The binder covered a helix near the N-terminus of an acyltransferase from Bacillales. This surface offered a strip of leucine and isoleucine side chains bordered by lysine and arginine, with loops from later in the chain close by. The binder, an 83-residue helical minibinder, met it mainly through helix 1, supported by helix 3 and the loop leading into helix 4.

Target sequence: MGLSNLLMKLKLIRLKKRGLKIGENCKIYDAHIDYGHCFLIEIGNEVTITNSSILAHDASTKQSLGKTKVGRVVIGDRVFIGWGSTVLPNVKIGKDVIVAAGSIVNKDIPEGVIVAGVPAKIIGKTSDYIEKNKLLMNEVPVFSKPWDQKTENEMKEMYEKLENNIGFDE

Starting binder sequence: SDADLDVALDTLEAAIRATARALRRGPLTPDQHAAIVRREIRGKSPGVLREVKRHLEMTARQGEESRNAREDLAAALAVMDAQ

Here is the predicted structure of the unmutated complex.
């Protein structure tokens, strides 16, 4: 797990040399960012991307038309891209957007919303989702230690306390 | 230089992958980690080693989510400091 993060950091250095623009304090985990066309991709600050694809080209027309489709991708500040998602070329995602796991984003997304599905659709506002979960934290178990610092007993305790509800962790 | 950076990235990747292979057989002592790092940096130019060290230091400073990697990074940095 930790070694895959190091490999991703090296990949990001190569992507930046190729022309990727990416801001500060991003958390990029196992992402497939289009190397050949990453100079068309801009990623803002504090973006999280988890095991997802960011594509600036689409070769589906190559055999028939002899050309590959290309387009810019712009990802705003504090966007969260959930596990297993794909962002397609010619997409601008506004700041404070949450892309739910397993989504395909094929259109621009306005700021401050949650999108889900294939193709992704707006299902709510980010602010409402955060407020709901802030209130939930008062009713469910909350844990403090990072995953790689938990003892065997702490892991057993978490398993038992989460039998019938979501909790929150570090 | 750009060439030194490219070689440093390849060197870091090779060391990470070698460490990952070794970890499949069980935990590594600091000496075992150091041996892997020494093998991968052998014969590299001062410029390449400077880039390798710089990236290891940057990664250690940013060491969020980590981090079984913190011990690995400390061992690697000790090898680089000896160069």
């Amino acid at each position: 797990m930790g070694l895959s993060n190091l490999l991703m950091k090296l990949k990001l250095i190569r992507l930046k040399k190729r022309g990727l623009k990416i801001g500060e304090n991003c958390k990029i985990y196992d992402a497939h960012i289009d190397y050949g066309h990453c100079f068309l991709i801009e990623i803002g600050n504090e973006v999280t991307i988890t095991n997802s694809s960011i594509l600036a080209h689409d070769a589906s027309t190559k055999q028939s038309l002899g050309k590959t489709k290309v387009g810019r991708v712009v990802i705003g500040d504090r966007v969260f891209i959930g596990w297993g998602s794909t962002v397609l070329p010619n997409v601008k995602i506004g700041k404070d957007v949450i892309v739910a796991a397993g989504s395909i984003v094929n259109k621009d997304i306005p700021e401050g919303v949650i999108v889900a599905g294939v193709p992704a659709k707006i299902i709510g506002k980010t602010s409402d989702y955060i407020e709901k979960n802030k209130l939930l934290m008062n009713e469910v178990p909350v844990f403090s230690k990072p995953w790689d610092q938990k003892t065997e007993n702490e892991m057993k305790e978490m398993y038992e306390k989460l039998e019938n509800n979501i909790g929150f962790d570090e | 230089s750009d060439a030194d950076l490219d070689v440093a990235l390849d060197t870091l990747e090779a060391a990470i992958r070698a460490t990952a292979r070794a970890l499949r057989r069980g935990p590594l002592t600091p000496d075992q980690h150091a041996a892997i790092v020494r093998r991968e940096i052998r014969g590299k130019s001062p410029g390449v080693l400077r880039e390798v060290k710089r990236h290891l230091e940057m990664t250690a400073r940013q060491g969020e989510e980590s981090r079984n990697a913190r011990e690995d990074l400390a061992a690697a940095l000790a090898v680089m400091d000896a160069q």

All structures and changes in binding described here were computed rather than measured. Each trial was compared with the reference, the best design up to that point.

## Trial 1: A20M and H55I

In the starting binder, Ala20 of helix 1 only grazed target Leu3, and His55 of helix 3 lay against target Ile13. The A20M/H55I variant was predicted to be a far better binder than the reference, and both swaps were carried forward. Met20 settled against target Leu3, while Ile55 kept the contact with Ile13. Both probably suited the nonpolar strip, although their contributions could not be separated.

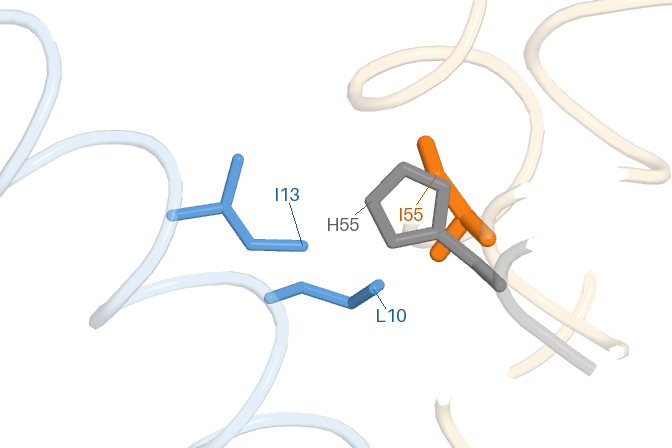
H55I beside target Leu10 and Ile13, with the old side chain in gray, the new one in orange and target residues in blue. These views use one predicted model apiece and draw its polar contacts as dashes; only those that persist from model to model count as bonds in the text.

## Trial 2: E65R

Glu65, in the binder's loop, formed a salt bridge with target Lys9. E65R boosted predicted affinity and was retained. Arg65 merely brushed target Pro146 and Asp148, but binder Met20, Glu64 and Asp72 gained contacts with target Leu7, Leu6 and Leu3, respectively. The benefit may have come from this resettling more than from the arginine's own contacts.

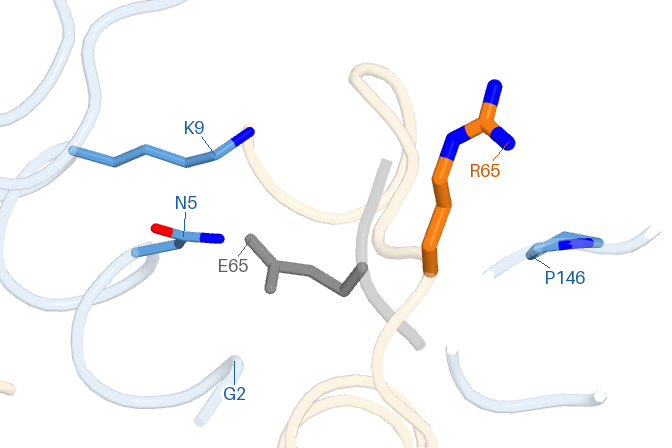
E65R with target Gly2, Asn5, Lys9 and Pro146.

## Trial 3: D10I and E13W

Asp10 and Glu13, on binder helix 1, both formed salt bridges with target Arg14. Relative to the reference, D10I with E13W greatly weakened the modelled association. The variant could not be placed reliably on the target, so its contacts were unknown. Removing both acidic partners of that arginine was a plausible cause.

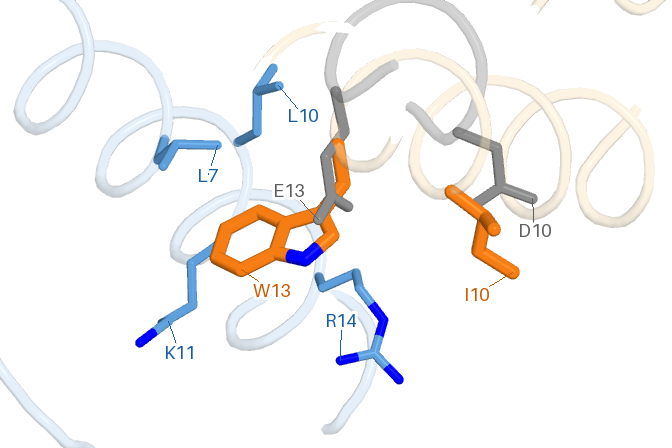
D10I and E13W with target Leu7, Leu10, Lys11 and Arg14.

## Trial 4: L9W

Leu9 of binder helix 1 nestled among target Leu10, Ile13 and Arg14. For L9W, the computed result was a large loss of binding. Tryptophan reached the same three residues, but the salt bridges from binder Asp6 to target Lys17 and from binder Glu13 to target Arg14 disappeared, with Glu13 turning to target Lys11. The bulky indole probably pushed the helix out of position.

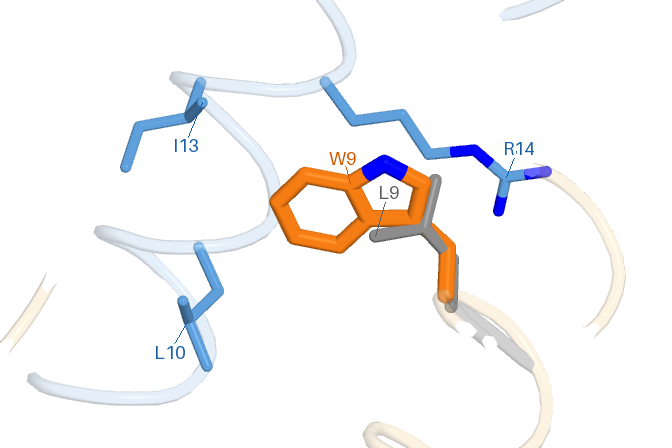
L9W with target Leu10, Ile13 and Arg14, the old binder superimposed on the new pose.

## Trial 5: L9F

L9F put a smaller aromatic ring in place of the same leucine. Predicted binding was about equal to that of the reference, which kept Leu9. Phe9 contacted target Ile13 and Arg14 but not Leu10, and binder Asp6 switched from target Lys17 to Arg14. Binder Glu13 kept its bridge this time, suggesting that the site could accommodate one ring more easily than two.

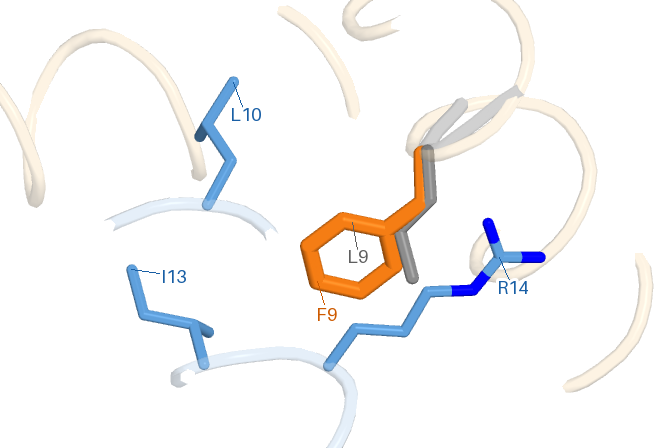
L9F with target Leu10, Ile13 and Arg14, the old binder superimposed on the new pose.

## Trial 6: R17M

In the reference, Arg17 of binder helix 1 rested on target Leu7. The R17M variant was predicted to be a worse binder. Methionine hardly reached that leucine, and binder Met20 and Glu64 lost contacts with target Leu7 and Leu6. Arginine's long side chain apparently supplied packing that a more hydrophobic residue did not reproduce.

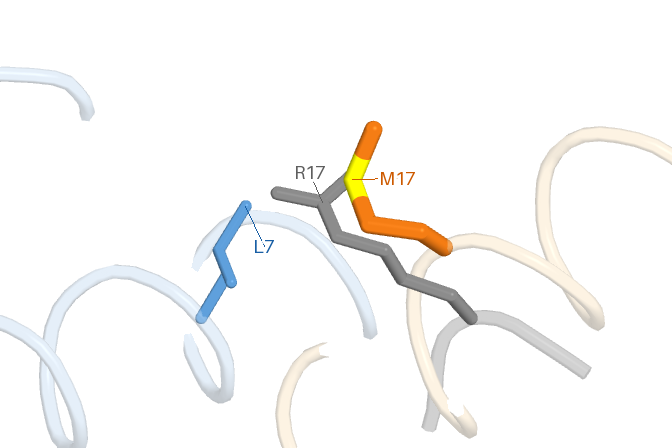
R17M with target Leu7.

## Trial 7: G63E

Gly63, in the binder's loop, made only marginal contact with target Lys9. G63E compromised predicted affinity. Glu63 formed a salt bridge with that lysine, but binder Glu64 lost its own bridge to it, along with its packing against target Leu6. The new acid seemed to displace its neighbour, and losing glycine's flexibility may also have strained the loop.

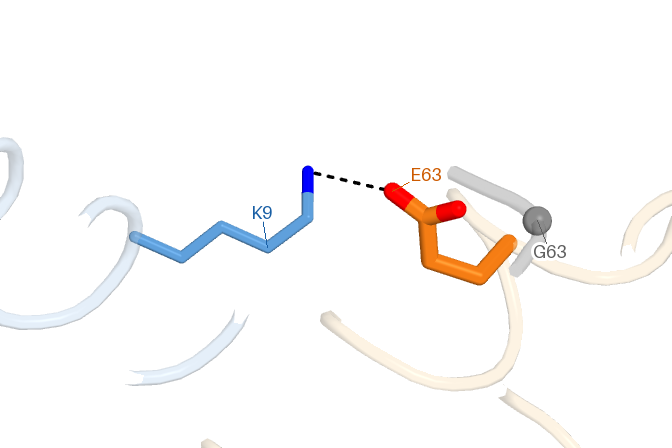
G63E with target Lys9.

## Trial 8: R17I and M58W

Binder Arg17 lay against target Leu7, and Met58 of helix 3 against target Ile13. Together, R17I and M58W weakened the modelled association. Ile17 found no stable contact, and Trp58 leaned on target Lys9 instead of Ile13. Both positions thus left the nonpolar strip, and either could have caused the decline.

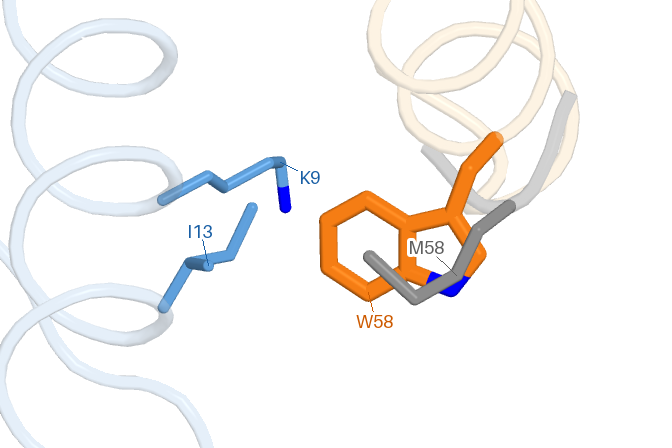
M58W with target Lys9 and Ile13.

## Trial 9: E13D and S66A

Binder Glu13 paired with target Arg14, while Ser66 in the binder's loop skimmed target Gly2 and Asp148. For E13D with S66A, the prediction was a large loss of binding. Asp13 made only glancing contacts and no salt bridge, Ala66 had no lasting partner, and binder Glu64 released target Leu6 and Lys9. Aspartate was probably too short despite having the same charge, though S66A may have contributed.

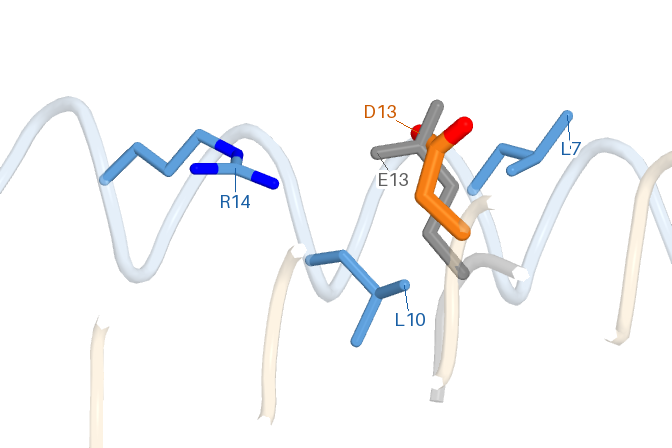
E13D with target Leu7, Leu10 and Arg14.

## Trial 10: D72F

Asp72 of binder helix 4 sat against target Leu3. With D72F, binding was expected to be better than that of the reference, and the swap was carried forward. Phe72 covered both Leu3 and Leu6 of the target, and backbone hydrogen bonds appeared from binder Asp2 to target Lys17 and from binder Gly63 to target Lys9. A nonpolar ring presumably suited these leucines better than a carboxylate, which is costly to withdraw from water.

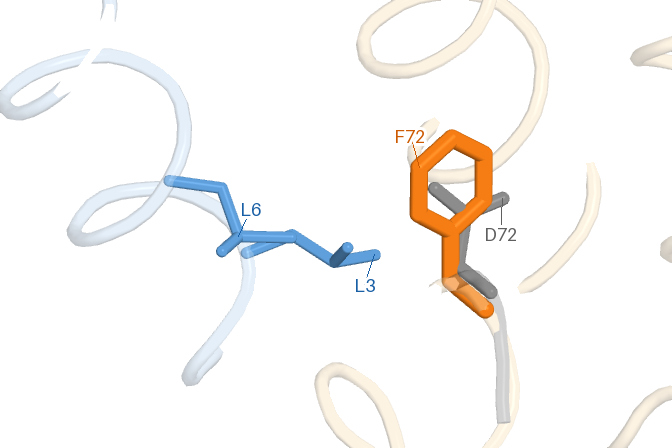
D72F with target Leu3 and Leu6.

## Trial 11: I55Y and R65Y

Binder Ile55 contacted target Ile13, and Arg65 lay at the fringe of target Pro146, Asp148 and Glu170. The I55Y/R65Y variant was predicted to be a worse binder than the reference. Tyr55 hydrogen-bonded to the backbone of target Leu6 and touched Leu10 and Ile13, while Tyr65 met target Met1 and Leu6. However, binder Asp2 lost target Lys17, and binder Leu9 lost target Leu10. The rings may have made their contacts at the expense of helix 1.

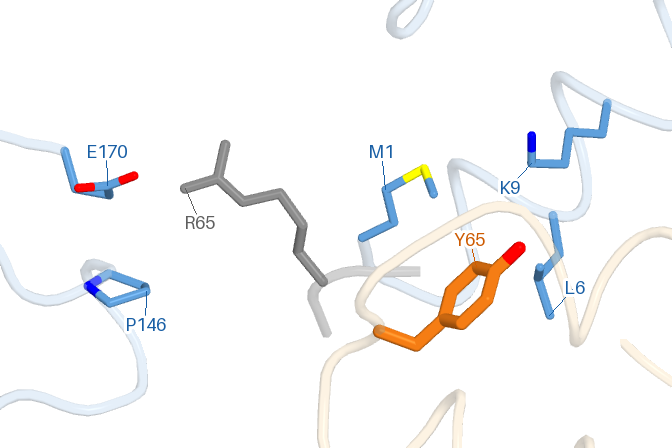
R65Y with target Met1, Leu6, Lys9, Pro146 and Glu170.

## Trial 12: M20Q

Binder Met20 spanned target Leu3 and Leu7. M20Q left predicted affinity about the same and was not adopted. Gln20 touched only target Leu3, which binder Phe72 no longer contacted. A polar side chain of similar length apparently served as well as methionine.

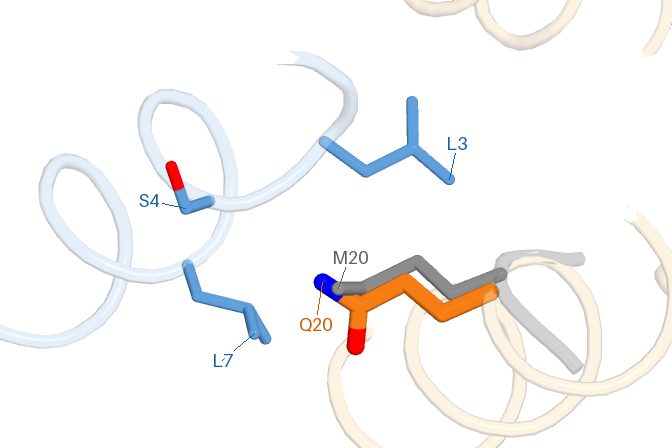
M20Q with target Leu3, Ser4 and Leu7.

## Trial 13: T19A and K44V

Thr19 of binder helix 1 touched target Leu3, whereas Lys44, in a binder loop, had no consistent target contact. T19A with K44V did not appreciably alter the modelled association, and the reference stood. Ala19 scarcely reached the leucine and Val44 remained unengaged, suggesting that the threonine contact was dispensable.

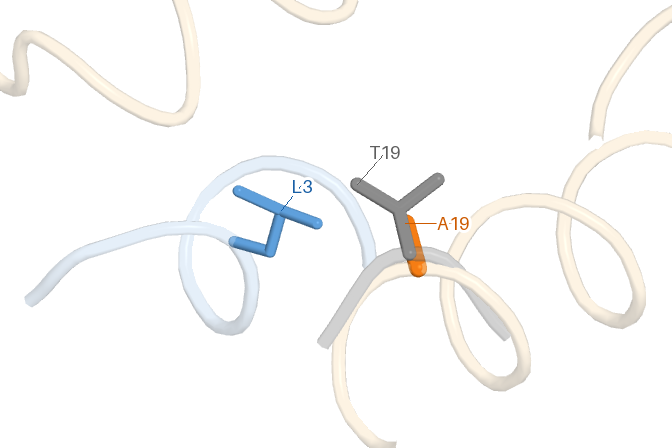
T19A with target Leu3.

## Trial 14: L5M

Leu5 of binder helix 1 lightly brushed target Ile13 and Lys17. For L5M, the computed result was parity with the reference, so leucine stayed. Met5 lay against target Lys17, and binder Gln62 against target Lys9, but such peripheral packing on flexible lysines probably added little.

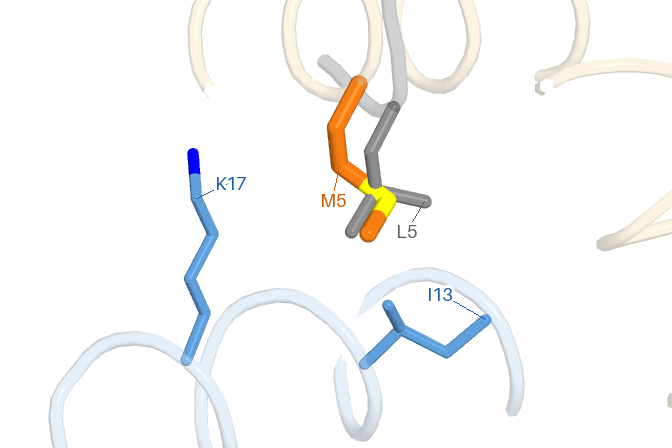
L5M with target Ile13 and Lys17.

## Trial 15: R61K and M80L

Neither Arg61 of binder helix 3 nor Met80 of helix 4 made sustained contact with the target. With R61K and M80L, binding was expected to roughly equal that of the reference, and neither swap was kept. The new residues also stayed out of the interface, which likely explained the result.

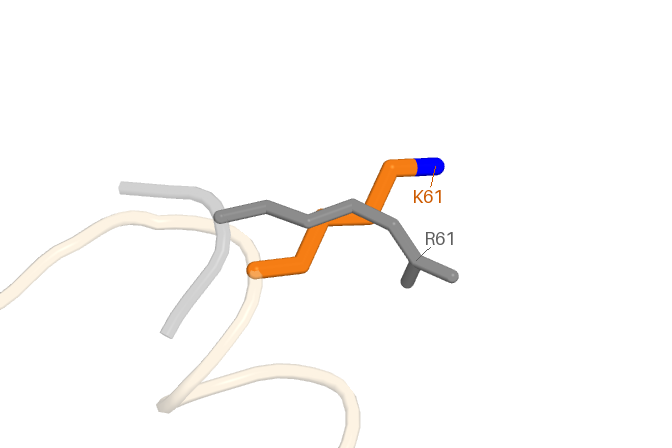
R61K, with no target residue near enough to be drawn.

## Trial 16: E64Q

Glu64, in the binder's loop, lay on target Leu6 and formed a salt bridge with target Lys9. The E64Q variant was predicted to be about as good a binder as the reference, which remained unchanged. Gln64 preserved the packing without the salt bridge, so the charge appeared unnecessary here.

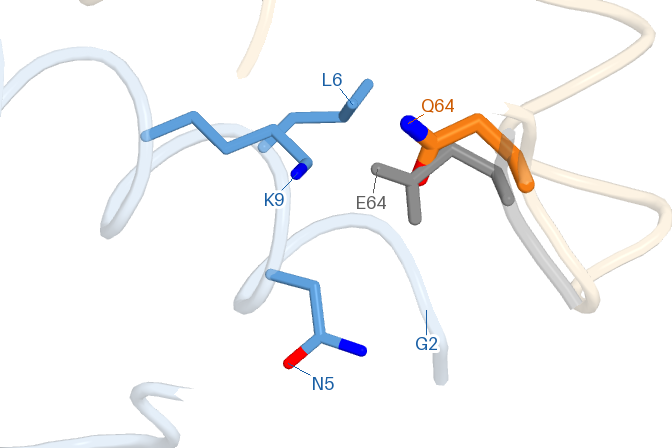
E64Q with target Gly2, Asn5, Leu6 and Lys9.

## The resulting design and the target's preferences

The best design carried A20M, H55I, E65R and D72F, and was predicted to bind far better than the starting one.

Final binder sequence: SDADLDVALDTLEAAIRATMRALRRGPLTPDQHAAIVRREIRGKSPGVLREVKRILEMTARQGERSRNAREFLAAALAVMDAQ

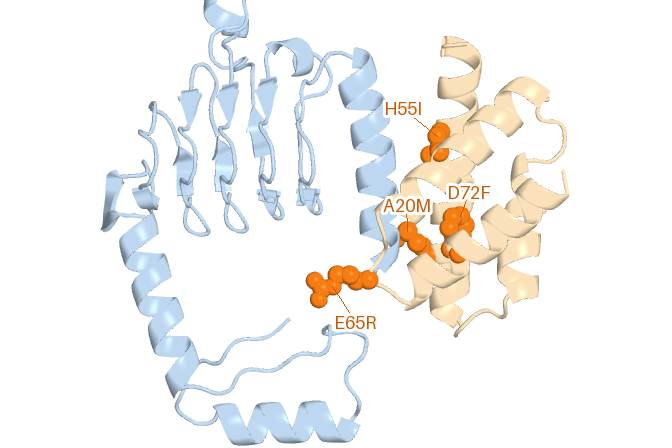
The whole final complex, with the target in pale blue, the binder in pale orange and side chains that differ from the start as orange spheres.

The predictions favored nonpolar cover for the target's strip of Leu3, Leu6, Leu7, Leu10 and Ile13. On the binder, this meant leucine or phenylalanine at position 9, phenylalanine at 72, and isoleucine at 55 together with methionine or glutamine at 20. Binder Leu12, Ile16, Leu23, Met58, Ala69 and Leu73 completed the cover, though none was tested alone. Along the charged border, the favored designs kept binder Asp10 and Glu13 paired with target Arg14, and had arginine at binder positions 17 and 65. Binder positions 5, 19 and 64 tolerated the modest swaps tried, as did 44, 61 and 80 outside the interface.

The predictions disfavored tryptophan at binder position 9, glutamate in place of Gly63, tyrosines at 55 and 65 together, and variants that replaced Arg17 or removed or shortened the acids facing target Arg14. An added salt bridge or aromatic contact did not ensure better predicted binding, particularly when it came at the cost of existing contacts.